Side-chain changes in a minibinder against a DUSAM domain-containing protein

The target was a bacterial DUSAM domain-containing protein.

Target sequence: MAESIDWDPVRELARRVEAGEALSLTAEVRALLLRSAREVGIPEEDAHAAVAGVATATALLHETRRRIRDGSQRLMRALTGARRLRDAGDAAGARALLEDVLAVEQVPLYREQAELALEDME

Starting binder, the first reference: SAVERVVNTLLALERTSDKQVKEKLLEILVSDLRKMPKESIAEALKRAAQKVKSKKARKLLDVSVNLLASSDNFLDVVILFLEQWFRRN

A model of the two together, with the target as the first chain:
Amino acid sequence: MAESIDWDPVRELARRVEAGEALSLTAEVRALLLRSAREVGIPEEDAHAAVAGVATATALLHETRRRIRDGSQRLMRALTGARRLRDAGDAAGARALLEDVLAVEQVPLYREQAELALEDME
Amino acid sequence: SAVERVVNTLLALERTSDKQVKEKLLEILVSDLRKMPKESIAEALKRAAQKVKSKKARKLLDVSVNLLASSDNFLDVVILFLEQWFRRN
Repeated sequence: MAESIDWDPVRELARRVEAGEALSLTAEVRALLLRSAREVGIPEEDAHAAVAGVATATALLHETRRRIRDGSQRLMRALTGARRLRDAGDAAGARALLEDVLAVEQVPLYREQAELALEDME
Repeated sequence: SAVERVVNTLLALERTSDKQVKEKLLEILVSDLRKMPKESIAEALKRAAQKVKSKKARKLLDVSVNLLASSDNFLDVVILFLEQWFRRN
């Protein structure tokens, strides 16, 4: 079965921790954090070091959530803005918005979609 | 169900190379998506992601699920993603 990316579990865990629940560093939570960190482009050695303790695992969780949230908002704004500029006849401006995503985005899934959108404009 | 229809429409879009058929399938898809609650859309996209053969199509569906989960209204963006990819492929 091909693996799909599903960040709902890490979003829910982050929400509970932000609401005051202490992070329980079970084997299942460590596996979730390691997988999601890889999926958002955090180096594997950093993720492995982080899950050794509760404080660092909590920081990893928050950084992972931050990348997911900021990346989705960044991509959405760029795609929406690029469509508007293209419709207004400004293809160069539309391309620039997508290139701005690639200049800062670390999450592979989001980078790949910005690249696909740029290819679709050629 | 609406979930099942969306899944089948997405699979048909992957298999079809005829531009006119693709446009009709995209019209059906958009109509269904606009009538569905967000949770049902997400379920349909997740199911389709497990069944499509193209790695790029799977990644597109994964992005779409995660955009919907951000709690903003991203349906128009999801439609843009799906239209761009399936028109090209």

Nothing was measured in the laboratory; every structure and effect described here is a computational prediction.

Trial 1. K59H left predicted affinity about the same. In binder helix 4, the lysine lay against target L109 and formed a salt bridge with target E112. Histidine replaced that bridge with a hydrogen bond and reached target Q113 and L116, while binder W85 lost contact with L116. These gains and losses may have cancelled, and the reference stood.

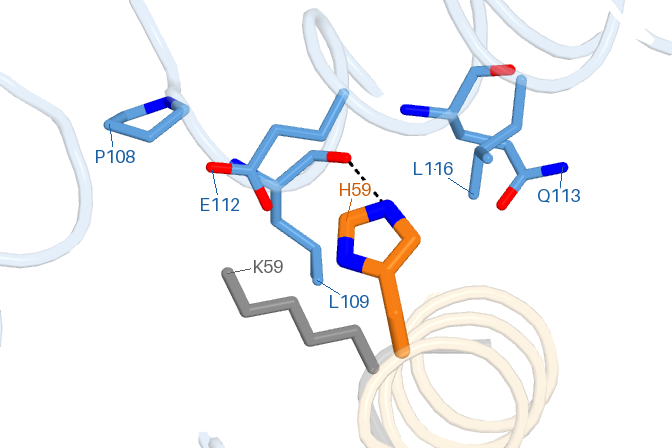
K59H near target L109, E112, Q113 and L116, with the old side chain gray, the new one orange and target residues blue. Only one of the repeated predictions is pictured each time, with dashes for its possible hydrogen bonds; the discussion ignores those that don't recur across predictions.

Trial 2. S70E was predicted to boost binding greatly and gave a new reference. The helix 4 serine had only grazed target S72. Glutamate rested against that residue and formed salt bridges with target R11 and R65, while binder V63 gained contact with target Y110. Placing a negative charge within reach of two arginines probably explained the gain.

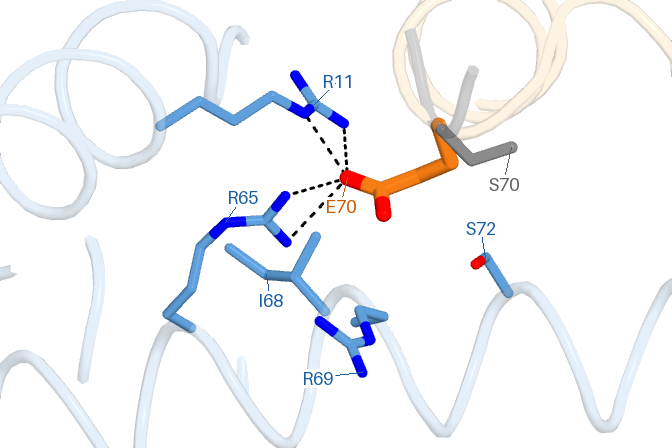
S70E with target R11, R65 and S72.

Trial 3. K56N made little difference to predicted binding and was not kept. Asparagine preserved this helix 4 position's contact with target L116 but gave up the salt bridge to target E119, suggesting that this charge pair contributed little.

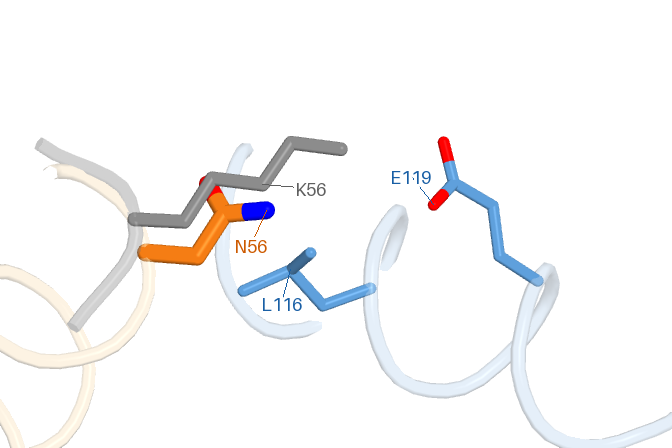
K56N beside target L116 and E119.

Trial 4. With L60V + Q84M, predicted affinity held steady. Valine, like the leucine before it in helix 4, only skimmed the target. In helix 5, methionine turned glutamine's marginal contacts into packing against target L116, A117 and D120, but binder K56 and V63 lost contacts. Neither change was retained from this trial.

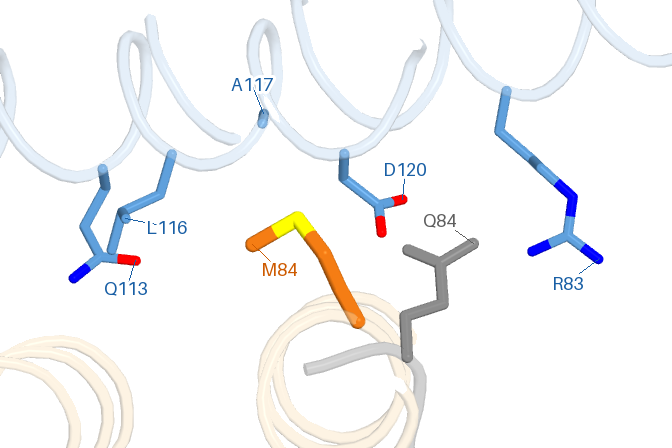
Q84M with target R83, L116, A117 and D120.

Trial 5. E70V sharply decreased predicted affinity. The short, uncharged valine lost both salt bridges and merely brushed target S72 and Q73. A backbone hydrogen bond from binder N66 to target R11 also disappeared. The result supported a need for charge pairing here, and E70 stayed.

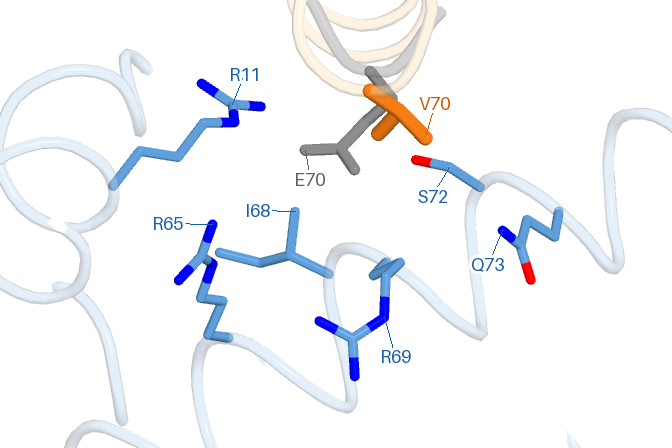
E70V among target R11, R65, S72 and Q73.

Trial 6. F81I increased predicted affinity and joined S70E in the reference. Isoleucine kept this helix 5 position against target L79 and added contact with target Q113. Binder V77 also reached L79, although binder K56 lost its hold on target L116 and E119. The smaller, branched side chain may have let the helix fit the hydrophobic surface more closely.

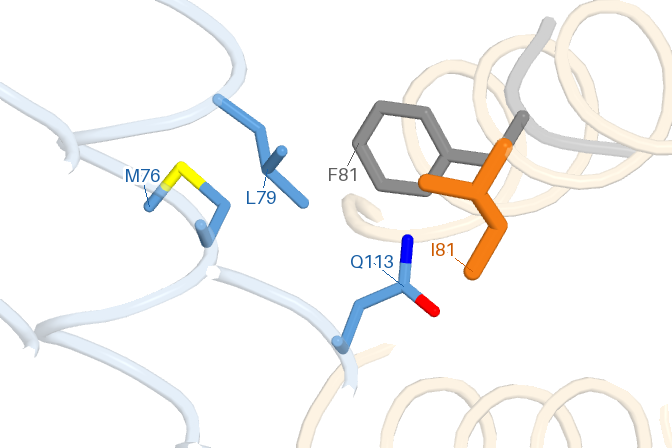
F81I with target M76, L79 and Q113.

Trial 7. D62L left predicted binding essentially unchanged. The helix 4 aspartate had nestled against target S4, I5 and L109 and hydrogen-bonded to the I5 backbone, whereas leucine made only glancing contacts. New interactions, including a hydrogen bond from binder N66 to target Y110, may have compensated. The reference kept D62.

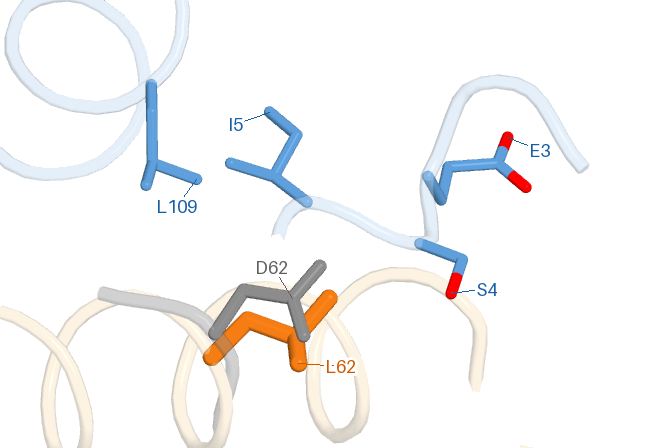
D62L near target E3, S4, I5 and L109.

Trial 8. R58K had no appreciable effect on predicted affinity and was set aside. From helix 4, arginine had scarcely reached the target's N-terminal loop. Lysine kept the positive charge, met target A2 and hydrogen-bonded to target S4, but these added loop contacts brought no evident benefit.

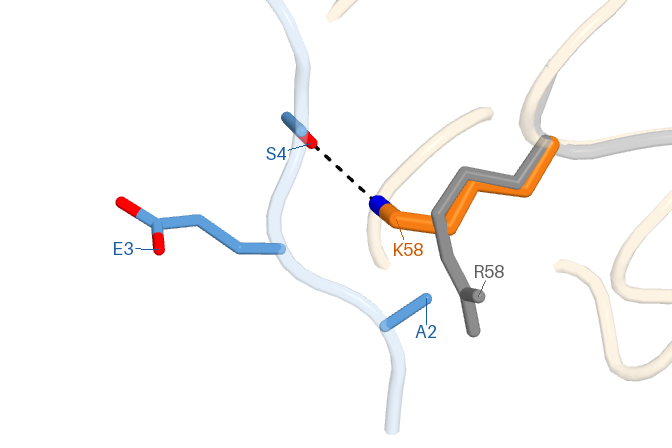
R58K beside target A2, E3 and S4.

Trial 9. A69Y was predicted to diminish binding, so alanine remained. Both side chains lay against target R11 from helix 4, and tyrosine also reached target D8, while binder I81 lost contact with target Q113. The bulky ring may have fitted poorly beside an arginine that also paired with binder E70.

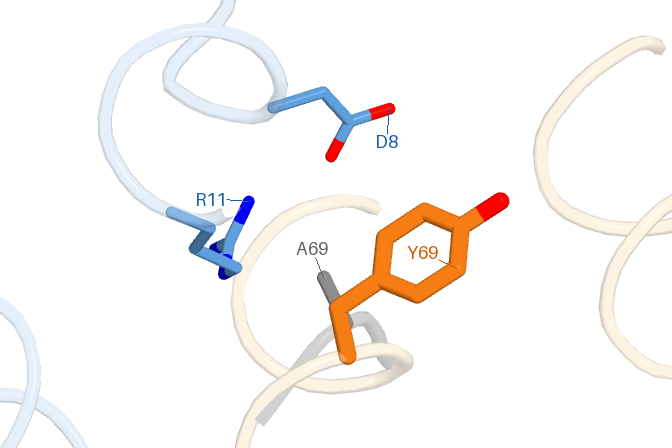
A69Y with target D8 and R11.

Trial 10. Predicted affinity decreased with E70W, which was not adopted. Tryptophan spread over target I68, R69 and S72 and hydrogen-bonded to S72, but the salt bridges to target R11 and R65 were gone. Broader packing apparently could not replace the paired charges.

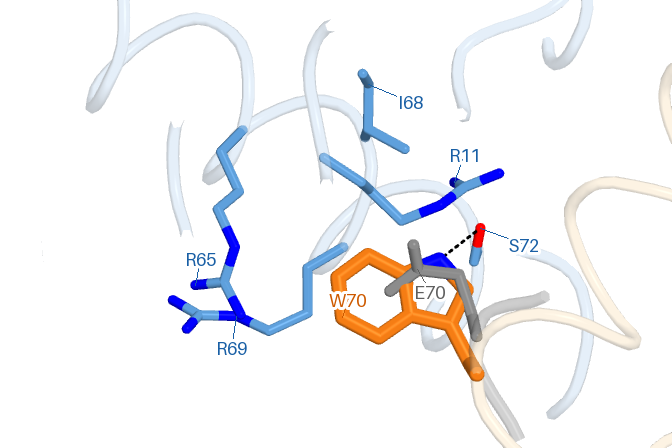
E70W among target R11, R65, I68, R69 and S72.

Trial 11. V63W was predicted to diminish binding severely and was discarded. In helix 4, valine had fitted against target L109, Y110 and Q113. Tryptophan reached target L75 but kept only Q113 of those three, and binder K46, K59 and D62 each lost an interaction. The ring was probably too large for this site and disturbed the surrounding interface.

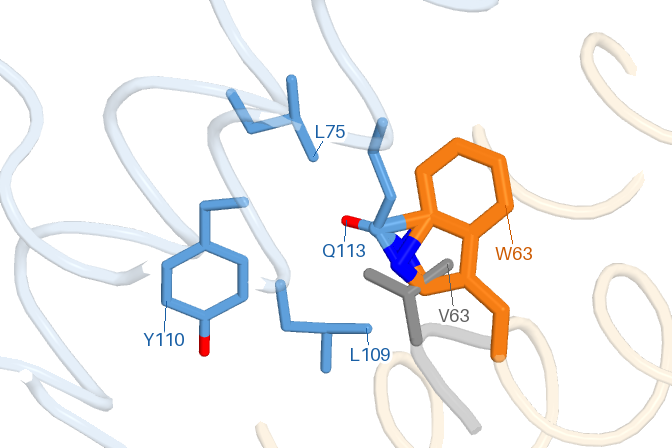
V63W with target L75, L109, Y110 and Q113.

Trial 12. L60V + L80D increased predicted affinity, and both changes entered the reference. Position 60 remained at the margin of the interface. In helix 5, leucine had simply rested against target R83, whereas aspartate formed a salt bridge with it. Binder N66 also gained hydrogen bonds to the backbone of target I5 and W7. The new charge pair was a plausible cause, but neither change was tested alone.

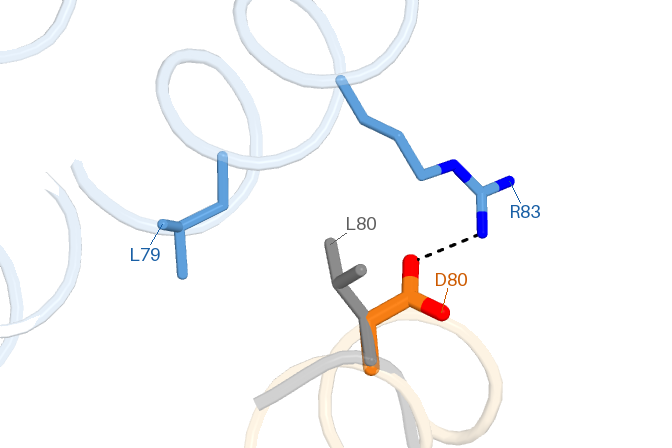
L80D beside target L79 and R83.

Trial 13. K59R was roughly neutral for predicted binding, and lysine stayed. Arginine kept contact with target L109 but traded the salt bridge to target E112 for contact with target I5 and a hydrogen bond to the backbone of target E3. Together with K59H, this suggested that the position tolerated several polar arrangements.

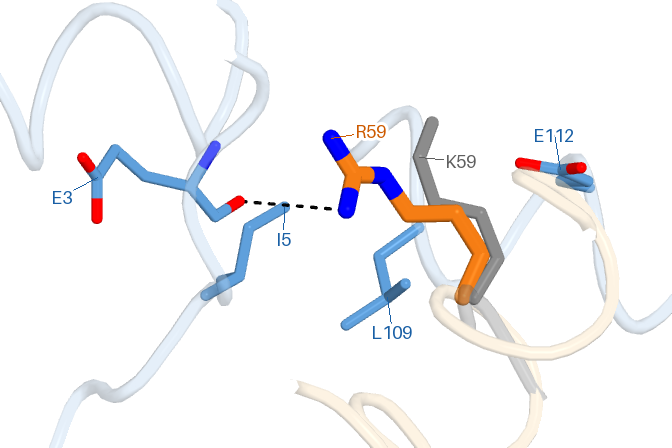
K59R near target E3, I5, L109 and E112.

Trial 14. V63M + F74L decreased predicted affinity, leaving the reference as it was. Methionine kept valine's partners and added target L75, while leucine in helix 5 held target M76 but lost target S72. The salt bridge from binder K46 to target D6 also disappeared. Crowding at position 63 would agree with V63W, although the two changes' effects could not be separated.

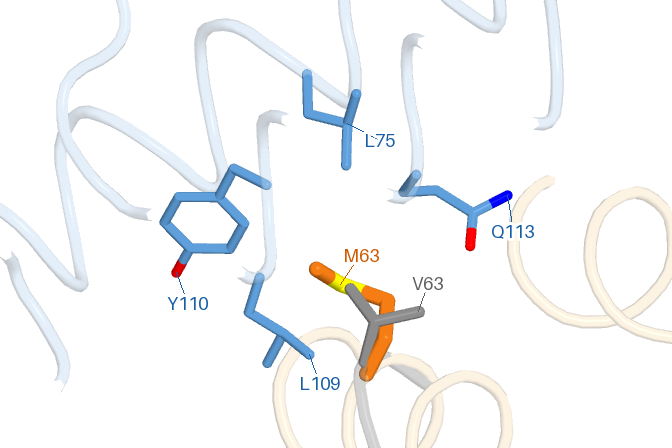
V63M with target L75, L109, Y110 and Q113.

Trial 15. A49M + A69G was predicted to diminish binding and was dropped. Methionine in helix 3 made firmer contact with target S4 than alanine had, while glycine gave up the packing against target R11. Binder K46 lost its salt bridges to target D6 and D8. Those losses, or glycine's tendency to loosen a helix, could have been responsible, and neither change was isolated.

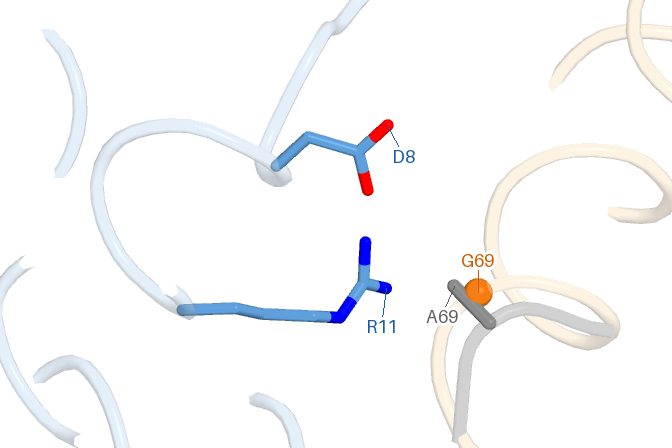
A69G beside target D8 and R11.

Trial 16. With K46Y + K56N, predicted affinity decreased, so both lysines were retained. In helix 3, K46 had paired with target D6 and D8, whereas tyrosine found no lasting partner. Position 56 hardly engaged the target before or after. Because K56N alone had been neutral on an earlier reference, losing the charge at position 46 was the likelier cause.

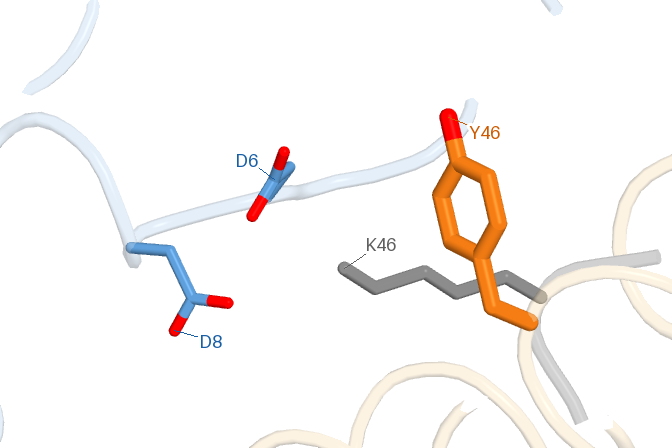
K46Y with target D6 and D8.

Trial 17. F74A was predicted to boost binding and was carried forward. Alanine lost phenylalanine's contact with target S72 but still met target M76, which binder L67 now reached too. Binder R58 settled against target S4, and binder N66 exchanged its backbone hydrogen bonds for a bond to target Y110. Removing the ring may have allowed a closer fit, though the contacts gave no clear explanation.

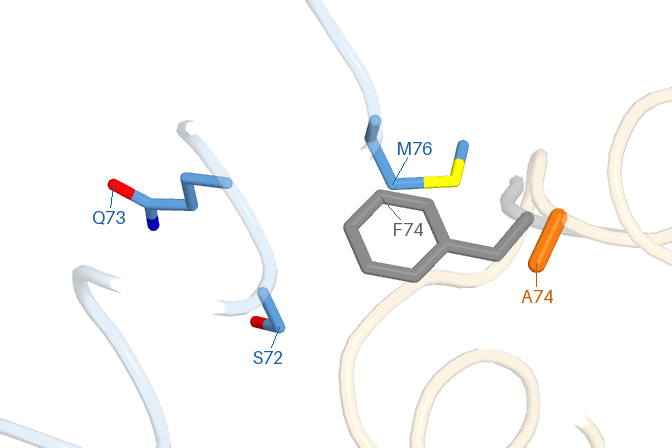
F74A near target S72, Q73 and M76.

The best design of the series carried L60V + S70E + F74A + L80D + F81I. Its predicted affinity was far higher than that of the start, and its interface was modelled with confidence.

Final binder: SAVERVVNTLLALERTSDKQVKEKLLEILVSDLRKMPKESIAEALKRAAQKVKSKKARKVLDVSVNLLAESDNALDVVIDILEQWFRRN

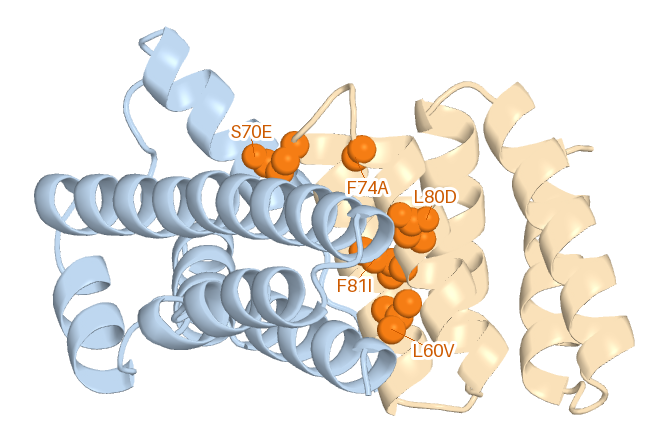
The whole final complex, with the target pale blue, the binder pale orange and side chains that differ from the start as orange spheres.

Against this target, the predictions favor an interface carried by binder helices 4 and 5, with complementary charges at particular sites. The clearest preference is for glutamate at position 70, facing target R11 and R65. Lysine at 46 near target D6 and D8, and aspartate at 80 opposite target R83, also appear favorable, though that evidence came from paired changes.

For packing, the predictions favor compact nonpolar side chains: valine at 63 against target L109, Y110 and Q113, isoleucine at 81 against target L79, and alanines at 69 and 74 against target R11 and M76, respectively. Binder N66, L67, V77 and W85 also line the interface but were never varied, while positions 56, 58, 59 and 62 tolerated the single changes tried. The predictions argue against bulky rings at 63 or 69, against removing the charge at 70 and probably at 46, and against assuming that added contacts alone make a better design.